# Binding surface of a Trifolium inhibitor-like protein and a nanobody directed against it

## The target site and the starting interface

The target was a cell wall/vacuolar inhibitor of fructosidase 1-like protein from *Trifolium*, possibly a single domain of it. Proteins of this family are known in plants as inhibitors of invertases, the enzymes that split sucrose. The binder was a nanobody of 122 residues. All structures and binding effects described here are computed estimates, which only experiment could confirm.

Target sequence: MFRIMKDKAFDTKGKIDTLISDILPRDPFVPKAPLVECNDLYESIIVADVTRAINALQGSPDLKLAESCANDANNKANICELKFKNGDSPLTDDNSDMNDAAKLAAAIVRVSNH

Starting nanobody sequence: QVQLVESGGGLVQAGASLRLSCAASGSISDDNIKAVGWYRQAPGKQRELVAAIYPRVRFTNYADSVKGRFTISRDRAKNMVYLQMNSLKPEDTAVYYCNFRYISGGSEYDSWGQGTQVTVSS

Folding the sequences together gives this model.
Amino acid sequence: MFRIMKDKAFDTKGKIDTLISDILPRDPFVPKAPLVECNDLYESIIVADVTRAINALQGSPDLKLAESCANDANNKANICELKFKNGDSPLTDDNSDMNDAAKLAAAIVRVSNH
Amino acid sequence: QVQLVESGGGLVQAGASLRLSCAASGSISDDNIKAVGWYRQAPGKQRELVAAIYPRVRFTNYADSVKGRFTISRDRAKNMVYLQMNSLKPEDTAVYYCNFRYISGGSEYDSWGQGTQVTVSS
């Protein structure tokens, strides 16, 4: 149910970890603070949104909580993108994919609630 | 370990173009290449990044001073790295070094060429 959202969150977190490992040691022309902030945001997406939504859908499903988690993940991806000024984000496609995955998850939950 | 040999430097007039080449000896999967780049060092200054490719994240970046004028590229089949330098300025005068940062056998390595001199006269 939230597989696409989960997979994208983990893939993006892995890419951010690799960006930090590969870029931050020697490239002064990539903004470092936004990468660190995005790292924290995607850790939060995984722990506070993805994991919580999956748990909320087990047993007696809490569909409102699951939808809230998807919407929160979408918001956090937008916040990550906005940390990079003047379109210098190395994560634009990843944040867009995260947006799409979260919106799909929210829409599925919304339809299921009816 | 990877050995790197730069070529293509020389003396040119301001406004001219040069293409630097870097031949790499040995094959490293893109999954293990952290960065491939060009650095330069002018007399009395620290070595500075000019351009880099980060294959594991499919990202390419440039020093602000060279954006729009310089282009880094790779030919994976030939194990070559290039730096196309257009609209050269006297400020671009430096020794240019090719650099590979990579993982082999679980360890990280940092290989440099011997450098190639670029001199831009006014």
């Amino acid at each position: 149910m939230f597989r696409i959202m989960k997979d994208k969150a983990f893939d993006t977190k892995g890419k951010i970890d690799t960006l930090i490992s590969d870029i931050l040691p020697r490239d002064p022309f990539v903004p470092k603070a936004p990468l660190v902030e995005c790292n924290d945001l995607y850790e939060s997406i995984i722990v506070a949104d993805v994991t919580r939504a999956i748990n909320a859908l087990q047993g007696s499903p809490d569909l409102k909580l699951a939808e809230s988690c998807a919407n929160d993940a979408n918001n956090k991806a937008n916040i990550c993108e906005l940390k990079f000024k003047n379109g210098d984000s190395p994560l634009t496609d990843d944040n867009s994919d995260m947006n799409d995955a979260a919106k799909l998850a929210a829409a599925i939950v919304r339809v299921s609630n009816h | 370990q990877v050995q790197l040999v730069e070529s293509g430097g020389g003396l040119v007039q301001a406004g001219a173009s040069l293409r630097l080449s870097c031949a790499a000896s040995g094959s490293i999967s893109d999954d293990n290449i952290k960065a491939v780049g060009w650095y330069r060092q002018a007399p009395g200054k620290q070595r500075e990044l000019v351009a880099a490719i980060y294959p594991r994240v499919r990202f390419t970046n440039y020093a602000d001073s060279v954006k729009g004028r310089f282009t880094i590229s790779r030919d994976r089949a030939k194990n070559m790295v290039y730096l196309q330098m257009n609209s050269l300025k006297p400020e671009d005068t430096a020794v240019y070094y090719c650099n590979f940062r990579y993982i082999s056998g679980g360890s990280e390595y940092d290989s440099w060429g011997q450098g190639t001199q670029v001199t831009v006269s006014s």

Residues were numbered sequentially along each chain as shown, not by an antibody scheme. The site on the target combined helical residues (K15, T18, L19, I23, R26 and D94) with loop residues (D27 to P31 and D88 to P90). It therefore offered a greasy surface, formed by L19, I23, F29, V30 and the prolines, bordered by charged groups of both signs.

In the starting model, CDR2 of the nanobody covered most of this surface. Its Y54 lay against the target's D22, I23 and D27 and hydrogen-bonded to D27. Its R56 formed a salt bridge with the target's D22, V57 rested on K15, T18 and L19, F59 on I23, V30 and P90, and N61 hydrogen-bonded to D27. In CDR3, the binder's D110 formed a salt bridge with the target's R26, while R101 lay against R26 and hydrogen-bonded to the backbone of D22. Framework residues L49, A63 and D64 met the target's F29.

## CDR3 at R26 and the edge of CDR2

The first round made the substitution D110K in CDR3. It was predicted to destabilize the complex with the target severely, and the starting design remained the baseline. D110 had paired with the target's R26, and no reliable placement was modelled for K110. The likely reason is charge: lysine would set a positive group against the positive R26.

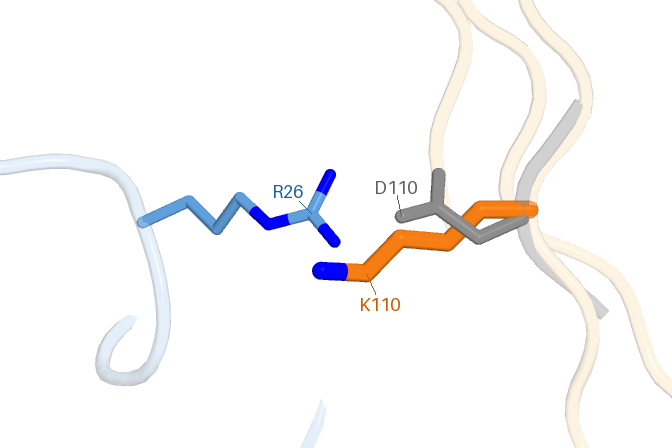
D110K laid onto the earlier design's pose, with the old side chain in gray, the new one in orange and the target's R26 in blue. The close-ups each come from a single predicted structure, whose polar contacts are dashed; the text follows the consensus of the predictions, so the two can differ.

The second round joined F59W in CDR2 to R101N in CDR3. The effect of the pair on binding was predicted to be positive, and both substitutions entered the baseline. W59 kept the contacts of F59 with the target's I23, V30 and P90. N101 still touched R26 but gave up the hydrogen bond to the backbone of D22. Removing a positive charge from beside R26 may have helped, although the round could not separate the two changes.

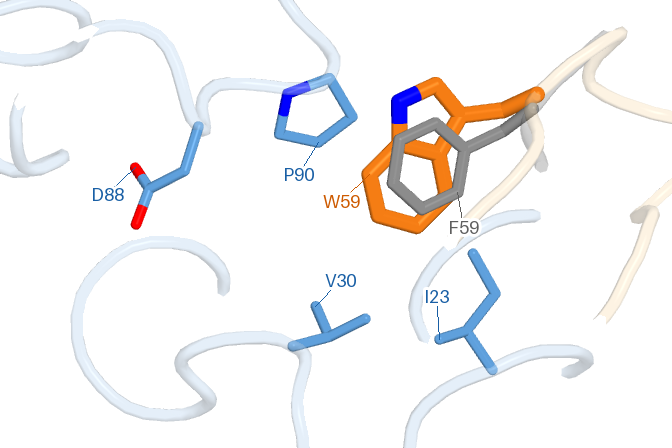
F59W, shown with the target's I23, V30, D88 and P90.

The third round combined V57W in CDR2 with D110F in CDR3. Applied to the baseline, the pair was predicted to disfavor binding strongly, and it was not carried forward. V57 had rested on the target's K15, T18 and L19, and D110 had paired with R26; neither replacement was placed with confidence. Phenylalanine cannot form a salt bridge, which may account for part of the loss, but the share due to the bulkier W57 remained unknown.

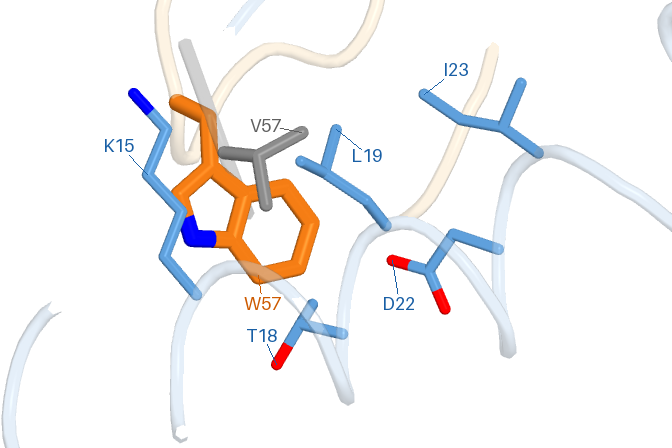
V57W laid onto the earlier design's pose, with the target's K15, T18, L19, D22 and I23.

## Position 54 in CDR2

The next round changed only Y54, to phenylalanine. Y54F was predicted to destabilize the complex with the target, plainly though not drastically, so the baseline stood. In that baseline Y54 touched the target's I23 and D27 and hydrogen-bonded to D27. F54 touched D22 and I23 instead. N61 gained a contact with D27, while L49 lost its contact with F29. Phenylalanine keeps the ring but lacks the hydroxyl, so the lost hydrogen bond is the probable cause.

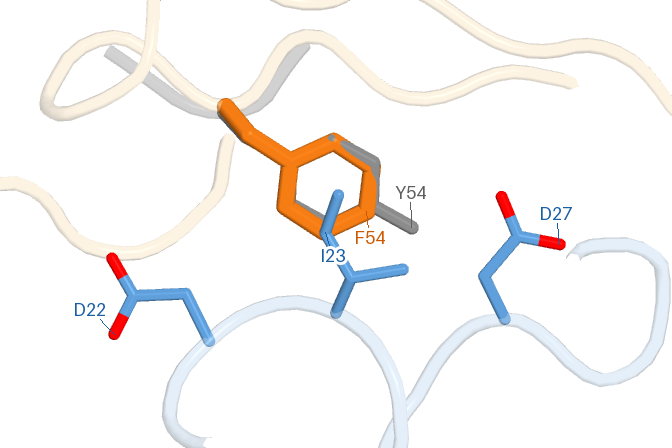
Y54F, with the target's D22, I23 and D27.

The same position then received isoleucine. The effect of Y54I on binding was predicted to be strongly negative, and Y54 was retained. The model found no dependable arrangement for I54 against the target's I23 and D27. Isoleucine has neither a ring nor a polar group, so it could replace only the greasy part of tyrosine's role.

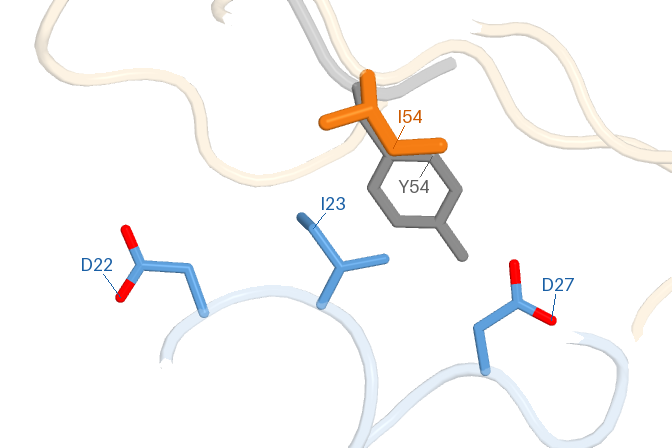
Y54I, with the target's D22, I23 and D27.

Methionine followed. Applied to the baseline, Y54M was predicted to disfavor binding by a plain margin, and it was set aside. M54 touched the target's I23 but no longer D27. Elsewhere, the backbone of V57 gained a hydrogen bond to K15 and W59 gained L19 while losing I23; R56 lost its contact with T18. The new contacts apparently did not compensate for the hydrogen bond that methionine cannot supply.

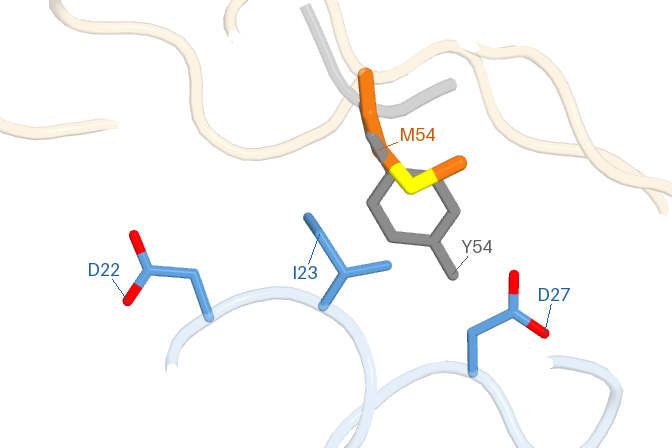
Y54M, with the target's D22, I23 and D27.

The following round paired Y54D with N101Y in CDR3. Together they were predicted to destabilize the complex with the target severely, leaving the baseline unchanged. Neither new side chain had a trustworthy position, where Y54 had met I23 and D27 and N101 had met R26. An aspartate at 54 would bring negative charge towards the target's acidic D27, a plausible source of trouble, but the contribution of Y101 was not isolated.

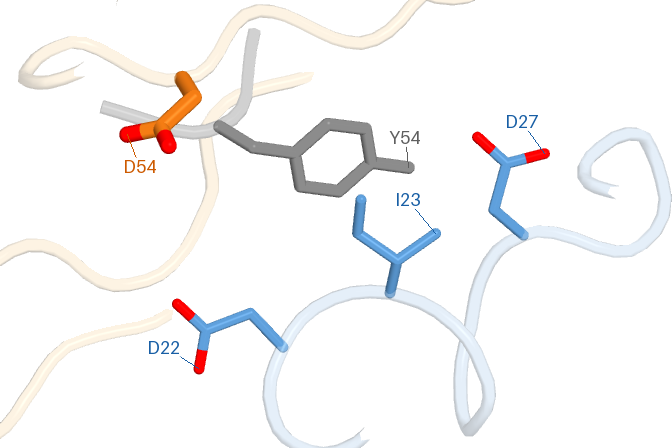
Y54D laid onto the earlier design's pose, with the target's D22, I23 and D27.

## The two loops in combination

This round replaced two CDR2 residues, as R56P and W59I. The effect of the pair on binding was predicted to be positive, and both changes joined the baseline. The contacts did not readily explain this. P56 had no steady contact with the target, so the salt bridge of R56 with D22 was gone, and I59 kept only P90 of the three residues W59 had touched. K34 and L49 also lost their contacts with D22 and F29. In return, the backbone of V57 hydrogen-bonded to K15, and the side chain of N61 to the backbone of F29.

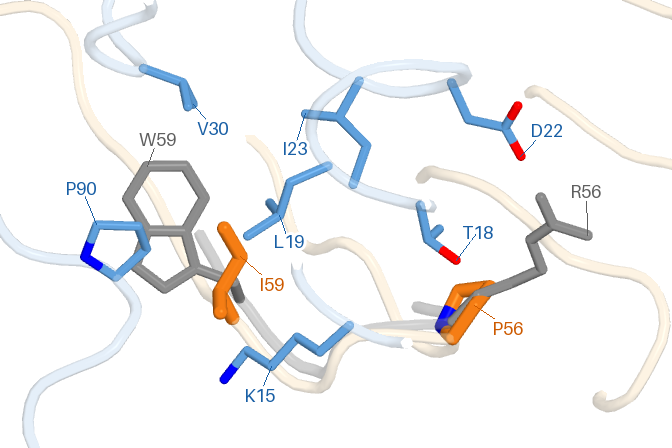
W59I and R56P, with the target's K15, T18, L19, D22, I23, V30 and P90.

Y54N and N101F were tried next. Applied to the baseline, they were predicted to disfavor binding strongly, and neither was kept. The model gave no firm placement for either residue. Asparagine is polar but has no aromatic ring to cover the target's I23, which may explain part of the result; the effect of F101 beside R26 could not be separated.

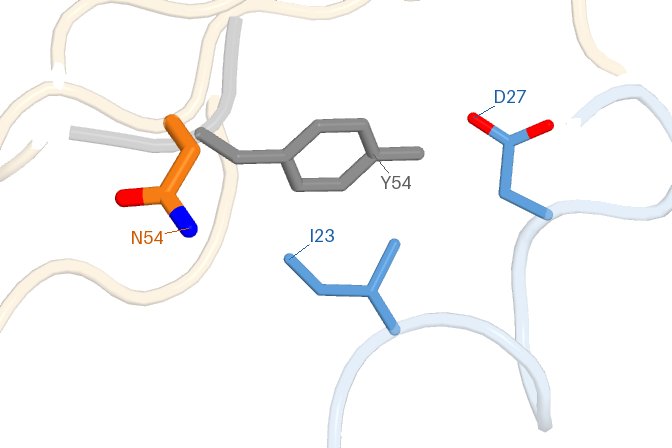
Y54N laid onto the earlier design's pose, with the target's I23 and D27.

The next pair, N99A and N101F, lay entirely in CDR3. It was predicted to destabilize the complex with the target severely, and the baseline was unaltered. N99 had hydrogen-bonded to the target's R26, which N101 also touched. The alanine side chain cannot form such a bond, a likely but unproven contributor, and the altered loop was not modelled with confidence.

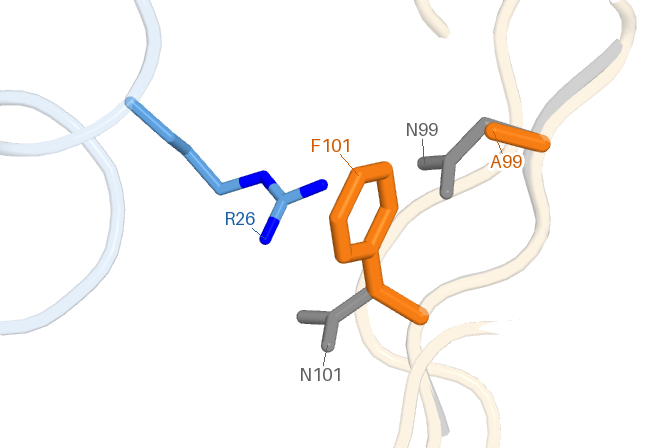
N101F and N99A laid onto the earlier design's pose, with the target's R26.

Y54W and I59R then altered two CDR2 positions. The effect of the pair on binding was predicted to be strongly negative, and it was discarded. Neither residue was reliably placed. I59 had rested on the target's P90, where a charged arginine is less suited to a greasy surface, while W54 would lack tyrosine's hydroxyl. Either change could have been responsible.

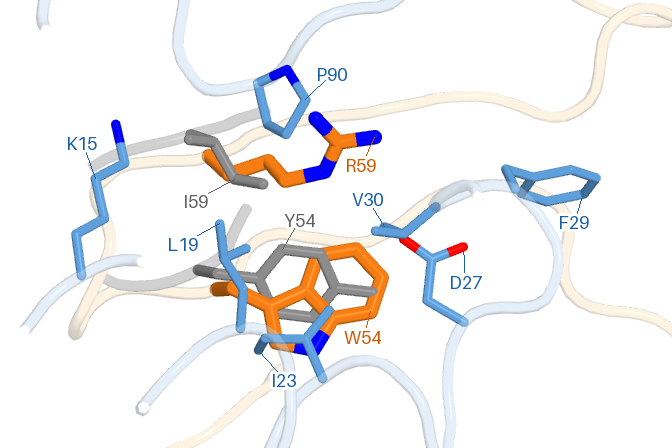
Y54W and I59R, with the target's K15, L19, I23, D27, F29, V30 and P90.

The round after it combined Y54F with N99D. Applied to the baseline, the pair was predicted to disfavor binding strongly, and it was dropped. Y54F alone had earlier given a smaller loss, though in a different baseline. The lost hydroxyl probably contributed again. The part played by D99 was unclear, since its negative charge should in principle suit the target's R26, and no confident contacts were available to settle the matter.

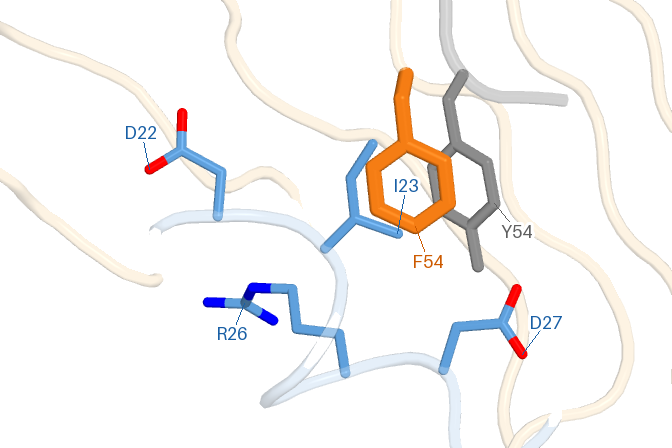
Y54F, with the target's D22, I23, R26 and D27.

## The greasy loops and the middle of CDR2

I59W was made as a single substitution. It was predicted to stabilize the complex with the target, and W59 entered the baseline. I59 had touched only the target's P90, whereas W59 reached L19, V30, P31 and P90. A large aromatic side chain plausibly suits this broad, greasy surface. The result also clarified an earlier one: this baseline differed from the one before R56P and W59I only by P56, so R56P was favored indirectly, despite the lost salt bridge.

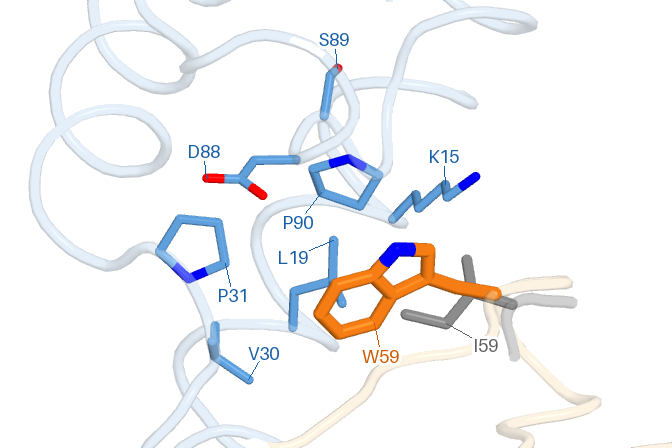
I59W, with the target's K15, L19, V30, P31, D88, S89 and P90.

W59V and N61F were introduced together. The effect of the pair on binding was predicted to be strongly negative, and the baseline was kept. The nanobody shifted on the target. V59 and F61 both touched F29, but the hydrogen bonds of N61 to D27 and to the backbone of F29 disappeared, as did the contacts of A63 and D64 with F29 and the salt bridge of K67 with D88. Y39 gained a hydrogen bond to D27 and Y54 a contact with F29. Phenylalanine could not replace the polar bonds of N61, and valine is much smaller than tryptophan; the two losses remained entangled.

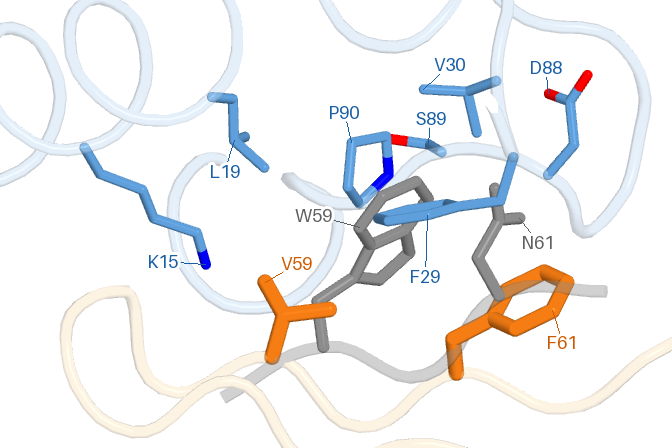
W59V and N61F, with the target's K15, L19, F29, V30, D88, S89 and P90.

Y54Q and V57I formed the next pair. Applied to the baseline, they were predicted to disfavor binding strongly, and they were rejected. V57 had touched the target's K15, T18, L19 and I23 and hydrogen-bonded to K15 through its backbone. Neither new residue was placed dependably. Glutamine lacks tyrosine's ring, a probable handicap, whereas the effect of the modest change at 57 could not be judged.

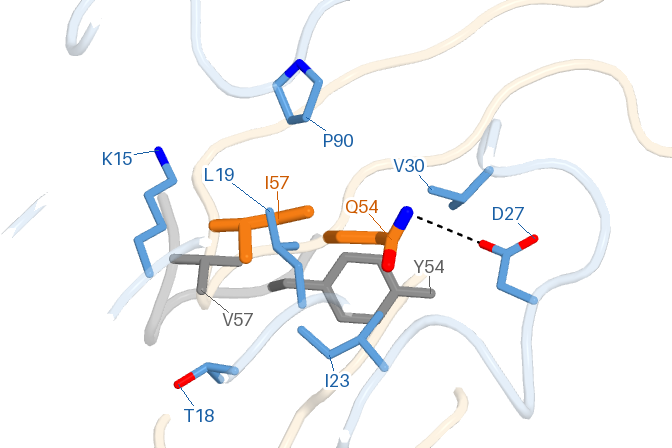
V57I and Y54Q, with the target's K15, T18, L19, I23, D27, V30 and P90.

## The CDR3 flank and position 57

Y109R was tested alone. It was predicted to leave the complex with the target essentially unchanged, and the baseline kept Y109. Neither tyrosine nor arginine held a steady contact with the target, which fits the neutral result.

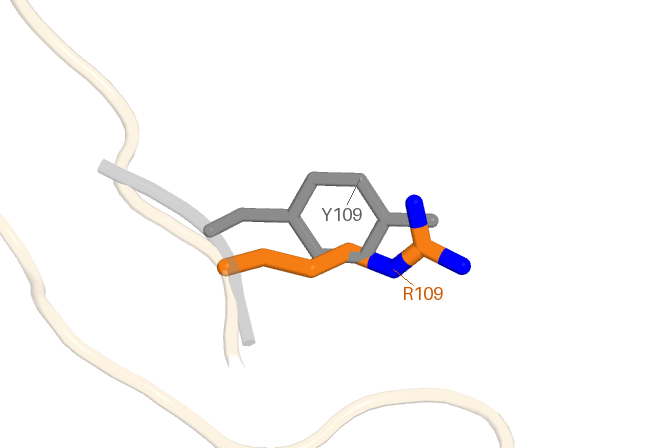
Y109R, with no target residue close enough to be drawn.

V57L was combined with D110S. The effect of the pair on binding was predicted to be strongly negative, and the baseline was retained. L57 preserved every contact of V57, including the backbone hydrogen bond to K15. S110, however, had no steady contact with the target, and N99 lost its hydrogen bond to R26. Uncharged serine cannot form the salt bridge of D110, so the loss probably arose there, although V57L was not tested alone.

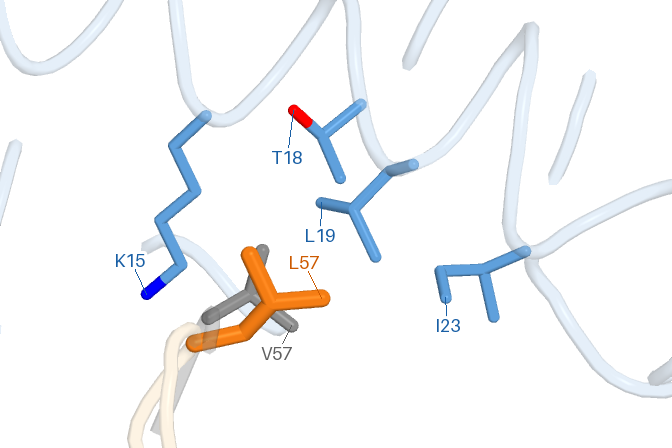
V57L, with the target's K15, T18, L19 and I23.

The overall best design was therefore the baseline established by I59W. It differed from the starting nanobody by R56P, F59W and R101N, and was predicted to bind far better.

Final nanobody sequence: QVQLVESGGGLVQAGASLRLSCAASGSISDDNIKAVGWYRQAPGKQRELVAAIYPPVRWTNYADSVKGRFTISRDRAKNMVYLQMNSLKPEDTAVYYCNFNYISGGSEYDSWGQGTQVTVSS

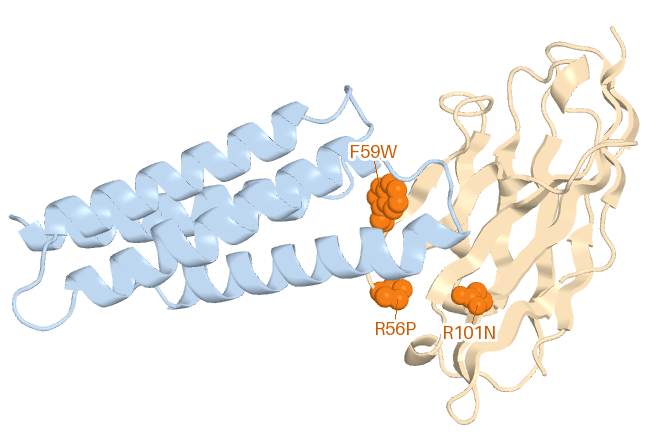
The whole final complex, with the target in pale blue, the binder in pale orange and the side chains that differ from the start as orange spheres.

## What this target wants from a binder

The predictions favored a large aromatic side chain at binder position 59, facing the target's L19, V30, P31 and P90. Tryptophan was preferred to isoleucine in a direct comparison; valine and arginine appeared only in unfavorable pairs.

At position 54, they favored tyrosine, which combined a ring near the target's I23 with a hydrogen bond to D27. Phenylalanine, methionine and isoleucine were each unfavorable alone, so neither the ring nor greasy bulk sufficed. Aspartate, asparagine, glutamine and tryptophan also failed, but only in pairs.

Around the target's R26, the predictions favored an acid at position 110 and warned clearly against a positive charge there. Asparagine at 99 and 101 accompanied the best result, and no pair that replaced either was favorable, though none isolated its effect. Asparagine at 61, with its hydrogen bonds to D27 and the backbone of F29, carried similar support and similar doubt.

Valine at 57 fitted beside K15, T18, L19 and I23, but its alternatives were never tested alone. Proline at 56 was favored indirectly, a reminder that a visible salt bridge need not be worth keeping. Position 109 appeared tolerant, at least of arginine. Overall, the predictions favored broad aromatic cover over the greasy loops, precise polar partners for D27 and an acid facing R26.